The target is a DUF1269 domain-containing protein from Actinomycetes: MEQQPDLDLVEYVVITLPDLSSTEAVAQALRELVESSHIRILDLVGLVTGADGRYETVEPEQLAGLAALHGVEGEVGGLLSDDDLALACQALPPETSALIVVAEDRWAQLLADAARAGGGRIVGGERIPRHRLERSRRPQEGP

The starting design is a 63-residue minibinder: SLTPEEKEEILIHMRILARISIKYMARRFRENNPNGELTPEQRRIIRERLILARRMMREVLAQ

The binder's first helix lies across a largely hydrophobic patch formed by target Val10, Tyr12, Leu42, Leu79, Leu87 and Val102. Target Ser81, Asp84, Glu104 and Arg135 offer polar partners. All structures and binding effects described here come from computation, not measurement. Residues belong to the binder unless assigned to the target.

## Mutant 1

In p.Glu9Asn + p.Lys23Met + p.Tyr24Val + p.Arg49Ile, three hydrogen-bonding residues change: Glu9 bonds to target His131, Lys23 to the target's Leu79 backbone, and Tyr24 to target Arg40 and Glu104. Arg49 sits near target Arg121.

Predicted binding is far weaker than for the starting design, and no reliable pose emerges. Losing the Tyr24 ring, which covers target Val10, Leu42 and Leu79, is one plausible cause.

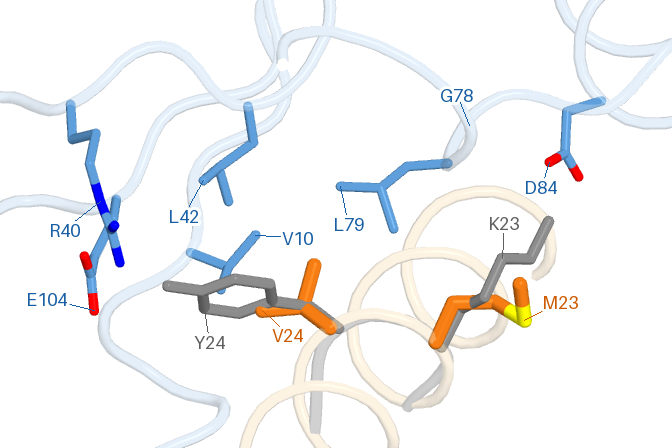
The replacements p.Lys23Met + p.Tyr24Val are overlaid on the earlier pose near target Leu79 and Glu104, with old side chains gray, new ones orange and target residues blue. Here and below, any dashes link polar atoms that lie close in one sampled model; some don't hold up in repeat predictions, and the text doesn't count them.

## Mutant 2

Next comes p.Ile16Lys + p.Arg19Tyr + p.Phe29Tyr + p.Arg49Asp. Ile16 nestles among target Tyr12, Asp84, Leu87 and Ala88, and Arg19 bonds to target Ser81 and Asp84. Phe29 touches target Pro5, while Arg49 neighbors target Arg121.

The result is a large predicted loss, without a dependable pose. Burying a lysine while removing a salt bridge would probably be costly.

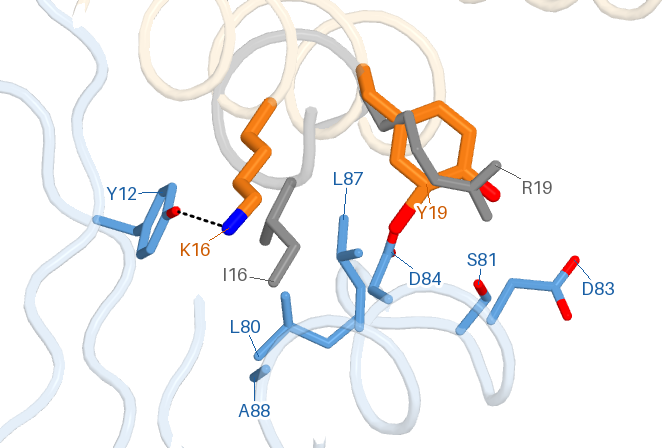
The replacements p.Ile16Lys + p.Arg19Tyr appear beside target Tyr12, Asp84 and Leu87.

## Mutant 3

The pair p.Lys23Ser + p.Phe29Leu alters the lysine that lies along target Leu79 and the ring resting on target Pro5.

By the model, this mutant is much less likely to bind, and its placement is uncertain. Serine may be too short to keep the lysine's backbone hydrogen bond, though the lost ring could also matter.

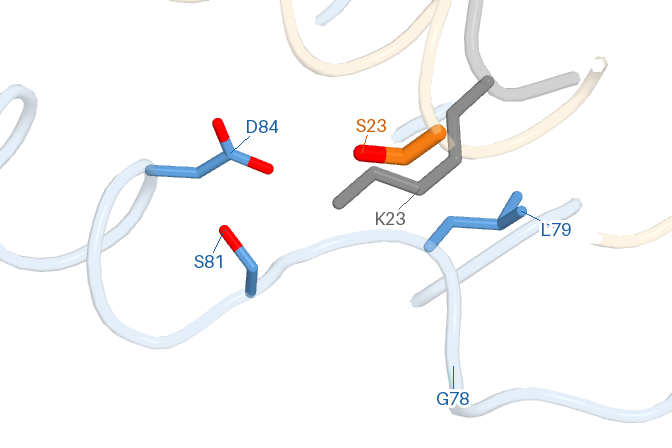
The replacement p.Lys23Ser is shown with target Leu79, Ser81 and Asp84.

## Mutant 4

This mutant carries p.Glu6Tyr + p.Ile10Tyr + p.Ile16Tyr + p.Met25Ile. The original residues touch target Arg135, Arg132, the Tyr12–Leu87 patch and Leu7, respectively.

The combination is computed to be highly unfavorable, and yields no trustworthy pose. Tyrosine may overfill the space around position 16, and the Glu6 salt bridge is also given up.

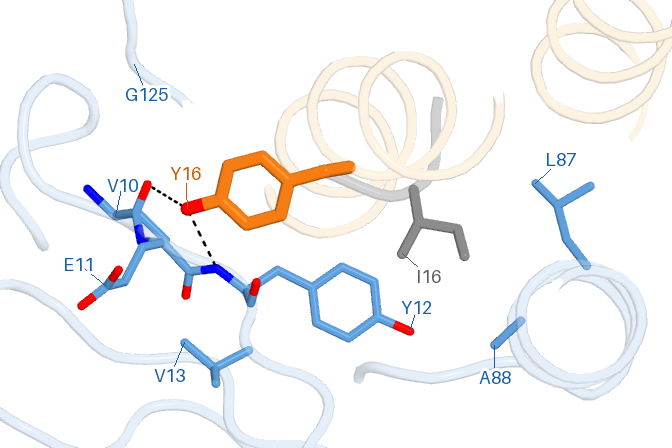
The replacement p.Ile16Tyr sits among target Tyr12, Leu87 and Ala88.

## Mutant 5

With p.Ile20Leu + p.Tyr24Trp, two central residues change shape. Ile20 contacts target Tyr12, Leu79 and Val102, while Tyr24 combines packing with hydrogen bonds to target Arg40 and Glu104.

Predicted binding is much weaker, and the binder finds no clear position. Both replacements are chemically conservative, which suggests that exact shape or the tyrosine hydroxyl matters here.

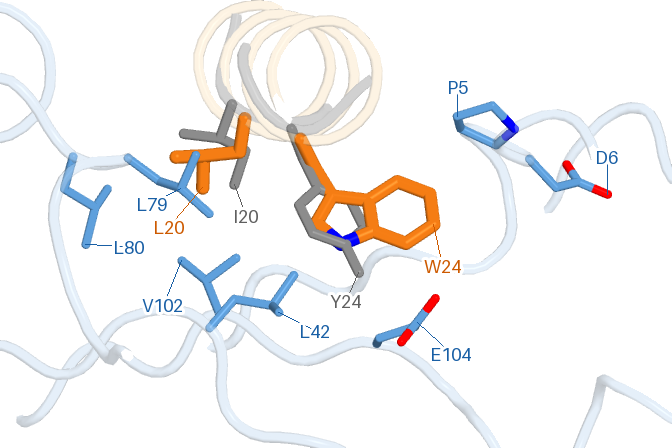
The earlier pose holds an overlay of p.Ile20Leu + p.Tyr24Trp near target Leu79, Val102 and Glu104.

## Mutant 6

In p.Ser21Tyr + p.Arg49Phe, aromatic rings replace a serine that grazes target Val10 and a second-helix arginine near the like-charged target Arg121.

A large predicted loss follows, with no reliable pose. The sparse original contacts do not explain it, although tyrosine could crowd the interface.

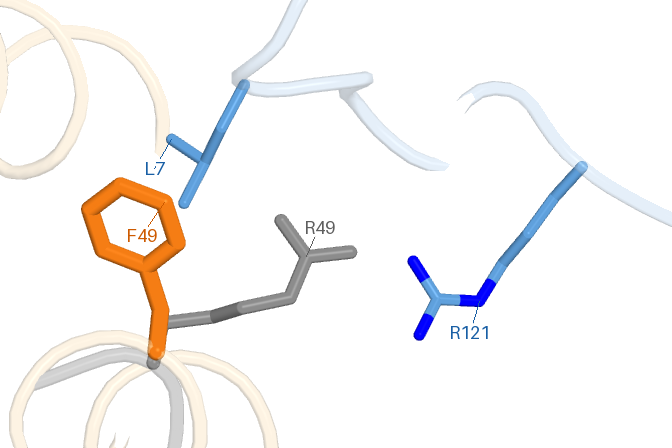
The replacement p.Arg49Phe is superimposed on the earlier pose beside target Leu7 and Arg121.

## Mutant 7

Here the replacements are p.Tyr24Trp + p.Arg27Ser. Both old residues lean on target Leu79, and Arg27 also hydrogen-bonds to the target's Gly77 backbone.

The model finds this mutant far less likely to bind and cannot place it securely. Trp24 is shared with mutant 5, making its bulk a suspect, though it is not tested alone.

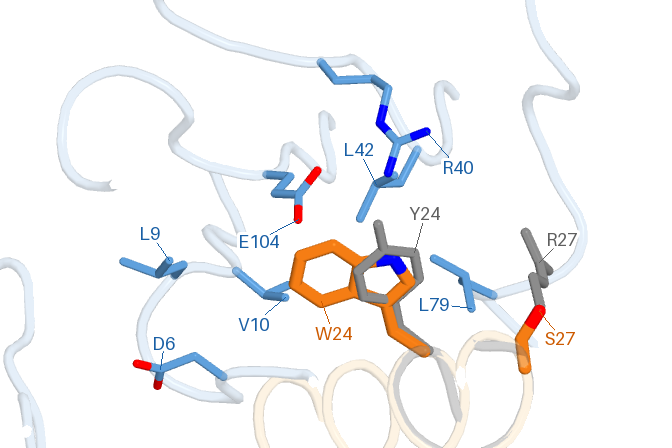
Laid onto the earlier pose, p.Tyr24Trp + p.Arg27Ser appears with target Arg40, Leu79 and Glu104.

## Mutant 8

The pair p.Lys23Val + p.Arg49Leu removes two positive charges, one at the target's Leu79 backbone and one near target Arg121.

This is computed to be strongly unfavorable, leaving the pose unresolved. Like methionine and serine, valine probably fails to supply the long hydrogen-bond donor that suits position 23.

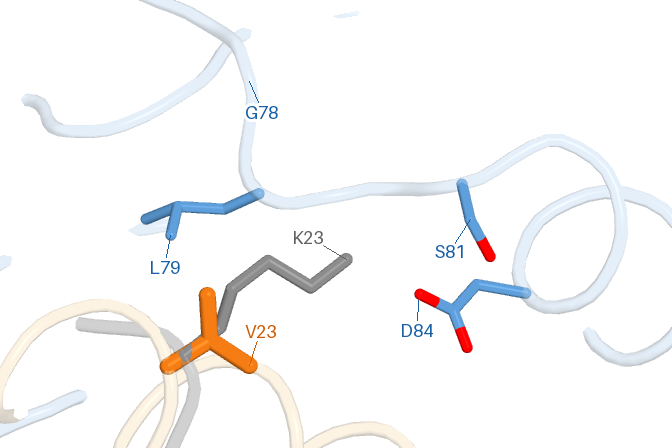
The replacement p.Lys23Val is overlaid on the earlier pose near target Leu79 and Asp84.

## Mutant 9

In p.Glu8Arg + p.Lys23Arg, arginine replaces a glutamate with no lasting target contact and the lysine bonded to target Leu79.

The outcome is a predicted gain, and both replacements enter the running best. Arg8 hydrogen-bonds to the target's Gln90 backbone. Arg23 keeps the bond to target Leu79, adds one to target Ser81 and forms a salt bridge with target Asp84. Its broad guanidinium group plausibly serves several partners at once, but either replacement could drive the gain.

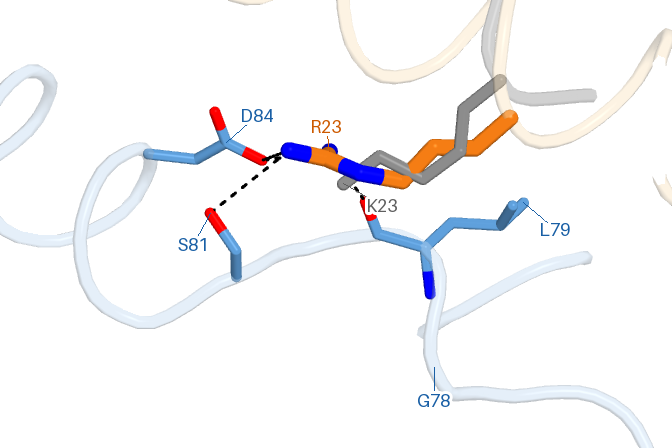
The replacement p.Lys23Arg is shown with target Leu79, Ser81 and Asp84.

## Mutant 10

The replacements p.Ile20Trp + p.Ile22Tyr enlarge two side chains. In the running best, Ile20 rests against target Tyr12 and Val102, while Ile22 only brushes target Leu7.

Predicted binding is far weaker, with no convincing pose. Tryptophan is probably too large for position 20, though Tyr22 may contribute.

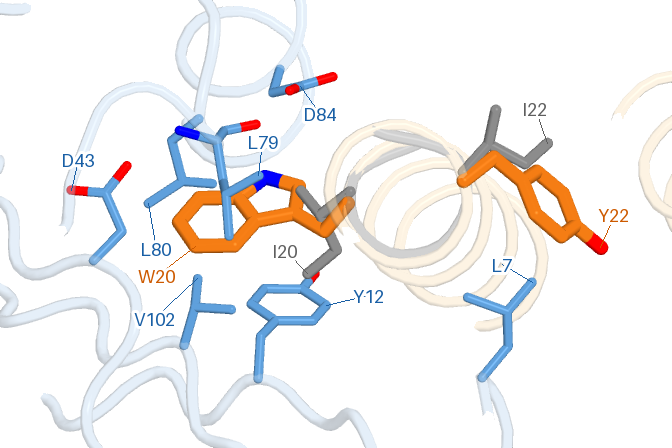
An overlay on the earlier pose shows p.Ile20Trp + p.Ile22Tyr with target Leu7, Tyr12 and Val102.

## Mutant 11

The pair p.Ile20Val + p.Arg28Trp changes that same Ile20 along with Arg28, which touches target Pro5 and pairs with target Glu104 but lies near target Arg40.

By the model, this mutant is more likely to bind, and it becomes the running best. Val20 contacts target Leu79, Leu80 and Val102. Trp28 covers target Gln3, Gln4 and Pro5 and hydrogen-bonds to the backbone of the first. Leu17 and Tyr24 gain packing, while His13 loses its hydrogen bond to target Tyr12 and Phe29 leaves target Pro5. Closer seating, added surface and less charge repulsion may all help.

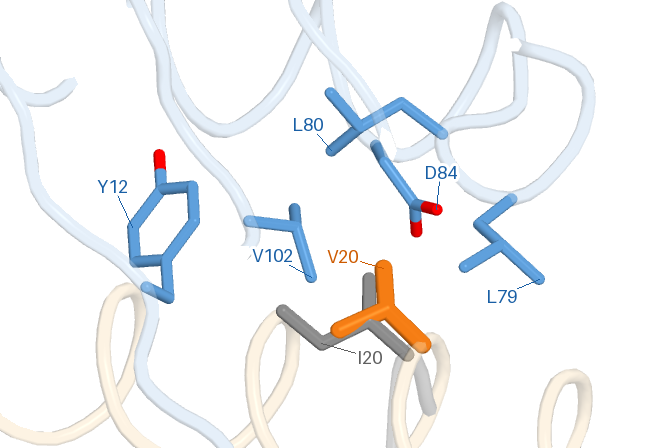
The replacement p.Ile20Val appears among target Leu79, Leu80 and Val102.

## Mutant 12

Next is p.Glu6Ser + p.Arg23Tyr. Glu6 has no persistent contact in the running best, whereas Arg23 engages target Leu79 and Asp84.

The predicted loss is large, and the pose is undetermined. Tyrosine cannot form the salt bridge, which fits a preference for positive charge at position 23.

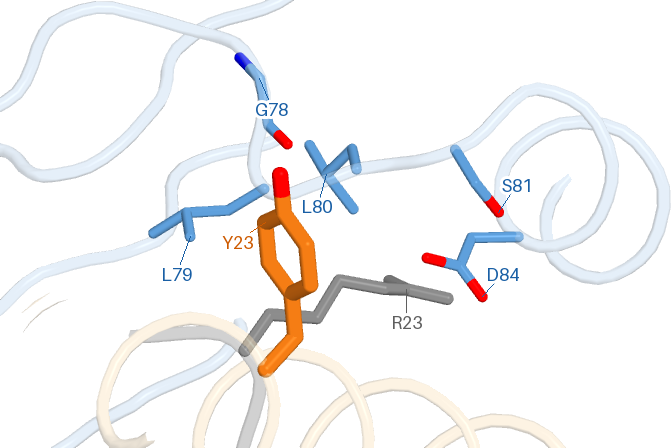
The replacement p.Arg23Tyr is laid onto the earlier pose beside target Leu79, Ser81 and Asp84.

## Mutant 13

This mutant combines p.Leu2Lys + p.Glu9Ile + p.Ile10Thr + p.His13Ala. Leu2 and Ile10 make no stable contact at this stage, Glu9 touches target Ala91, and His13 touches target Tyr12.

Predicted binding is stronger, so all four join the running best. Lys2 forms a salt bridge with target Glu126, despite nearby target Arg132. Ile9 and Ala13 keep their predecessors' partners, and Thr10 remains free. Elsewhere, Arg23 regains its bond to target Ser81, and Arg49 bonds to the target's Leu7 backbone while nearing target Arg121. The new charge pair and a nonpolar neighbor for target Ala91 are plausible contributors.

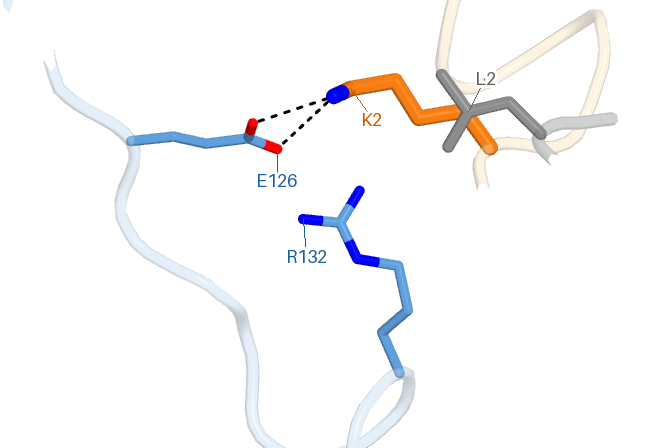
The replacement p.Leu2Lys is shown with target Glu126 and Arg132.

## Mutant 14

In p.Lys2Tyr + p.Ile12Val, the lysine paired with target Glu126 changes, as does the isoleucine against target Leu87, Gln90 and Ala91.

The pair is computed to be unfavorable and is not kept. Tyr2 merely skims target Glu126 and Arg132, and Val12 no longer reaches target Gln90. The lost salt bridge, the reduced packing or both are likely responsible, even though Arg49 moves clear of target Arg121.

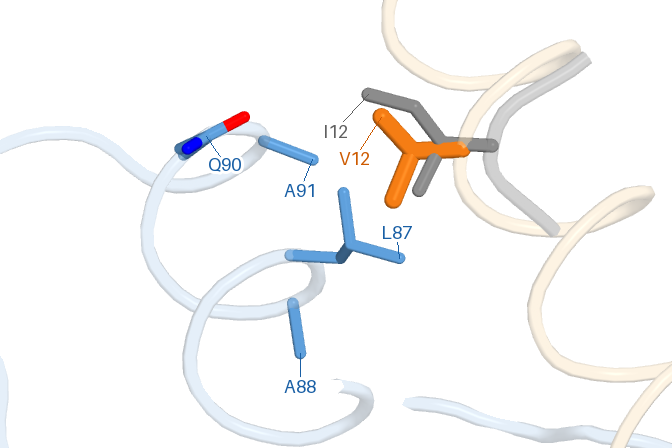
The replacement p.Ile12Val sits beside target Leu87, Gln90 and Ala91.

## Mutant 15

The replacements here are p.Glu6Asp + p.Tyr24Lys. Glu6 now touches target Arg132 and pairs with target Arg135. Tyr24 lies against target Pro5, Val10, Leu42 and Leu79 and bonds to target Glu104.

The model rates this mutant much less likely to bind and offers no firm pose. Lysine might complement the target glutamate, but probably cannot replace the ring's packing. The shorter Asp6 may also hurt.

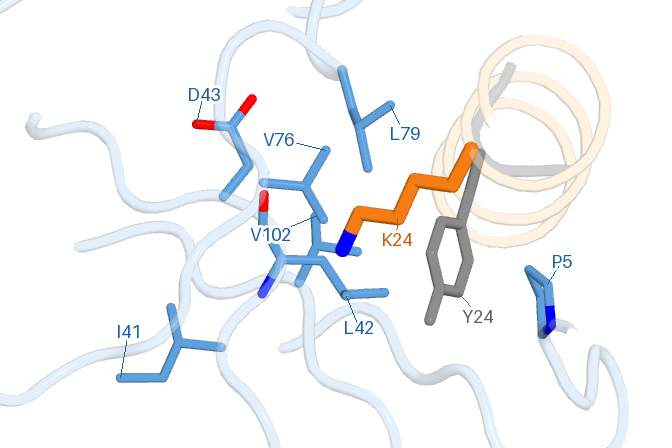
Superimposed on the earlier pose, p.Tyr24Lys appears near target Pro5, Leu42 and Leu79.

## Mutant 16

This mutant carries p.Ile12Leu + p.Arg23Glu + p.Tyr24Phe + p.Arg49Ser. Ile12 contacts the target helix around Leu87, Arg23 pairs with target Asp84, Tyr24 bonds to target Glu104, and Arg49 engages target Leu7 and Asp8.

Predicted binding is far weaker, with no credible pose, and the running best stands. Glu23 probably repels target Asp84, although the other replacements could share the blame.

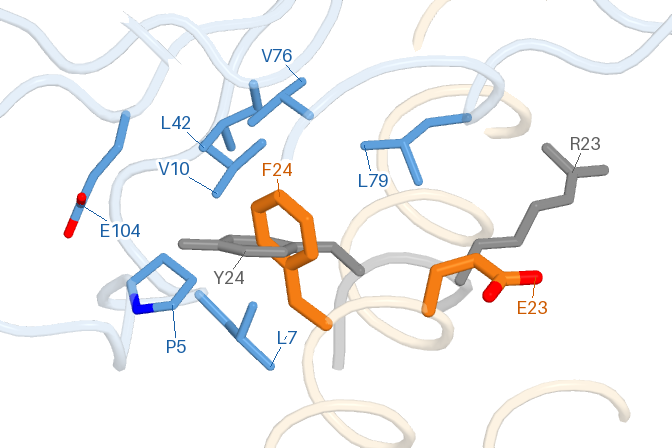
The replacements p.Arg23Glu + p.Tyr24Phe are shown with target Leu42, Leu79 and Glu104.

## The overall best

Mutant 13 is the overall best, with a confidently modelled interface and a large predicted gain over the start. It accumulates p.Leu2Lys + p.Glu8Arg + p.Glu9Ile + p.Ile10Thr + p.His13Ala + p.Ile20Val + p.Lys23Arg + p.Arg28Trp.

Its sequence is: SKTPEEKRITLIAMRILARVSIRYMARWFRENNPNGELTPEQRRIIRERLILARRMMREVLAQ

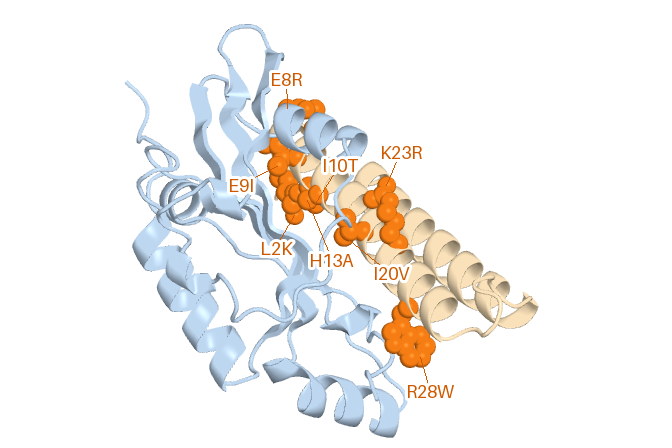
The final complex shows the target in pale blue, the binder in pale orange and side chains that differ from the start as orange spheres.

## What this target wants

Every mutant changes several residues, so individual preferences are inferences. The predictions favor a helix with a compact nonpolar face: Ile9, Ile12 and Ile16 against the target's Leu87–Ala91 stretch, Ala13 and Leu17 on target Tyr12, and a small branched Val20 beside target Val102. Position 24 favors tyrosine, which both packs and hydrogen-bonds to target Glu104.

Around this core, the predictions favor arginines at 19 and 23 for target Ser81 and Asp84, and at 8, 27 and 49 for the target's backbone. Lys2 and Glu6 complement target Glu126 and Arg135 at one end, while Trp28 covers the target's N-terminal segment at the other.

The modelled losses argue against aromatic bulk at 16 or 20, charge at 16, a neutral or acidic residue at 23, and replacing Tyr24. Changes to Glu6 and Arg49 also appear only in mutants with large predicted losses, so keeping both is the cautious choice.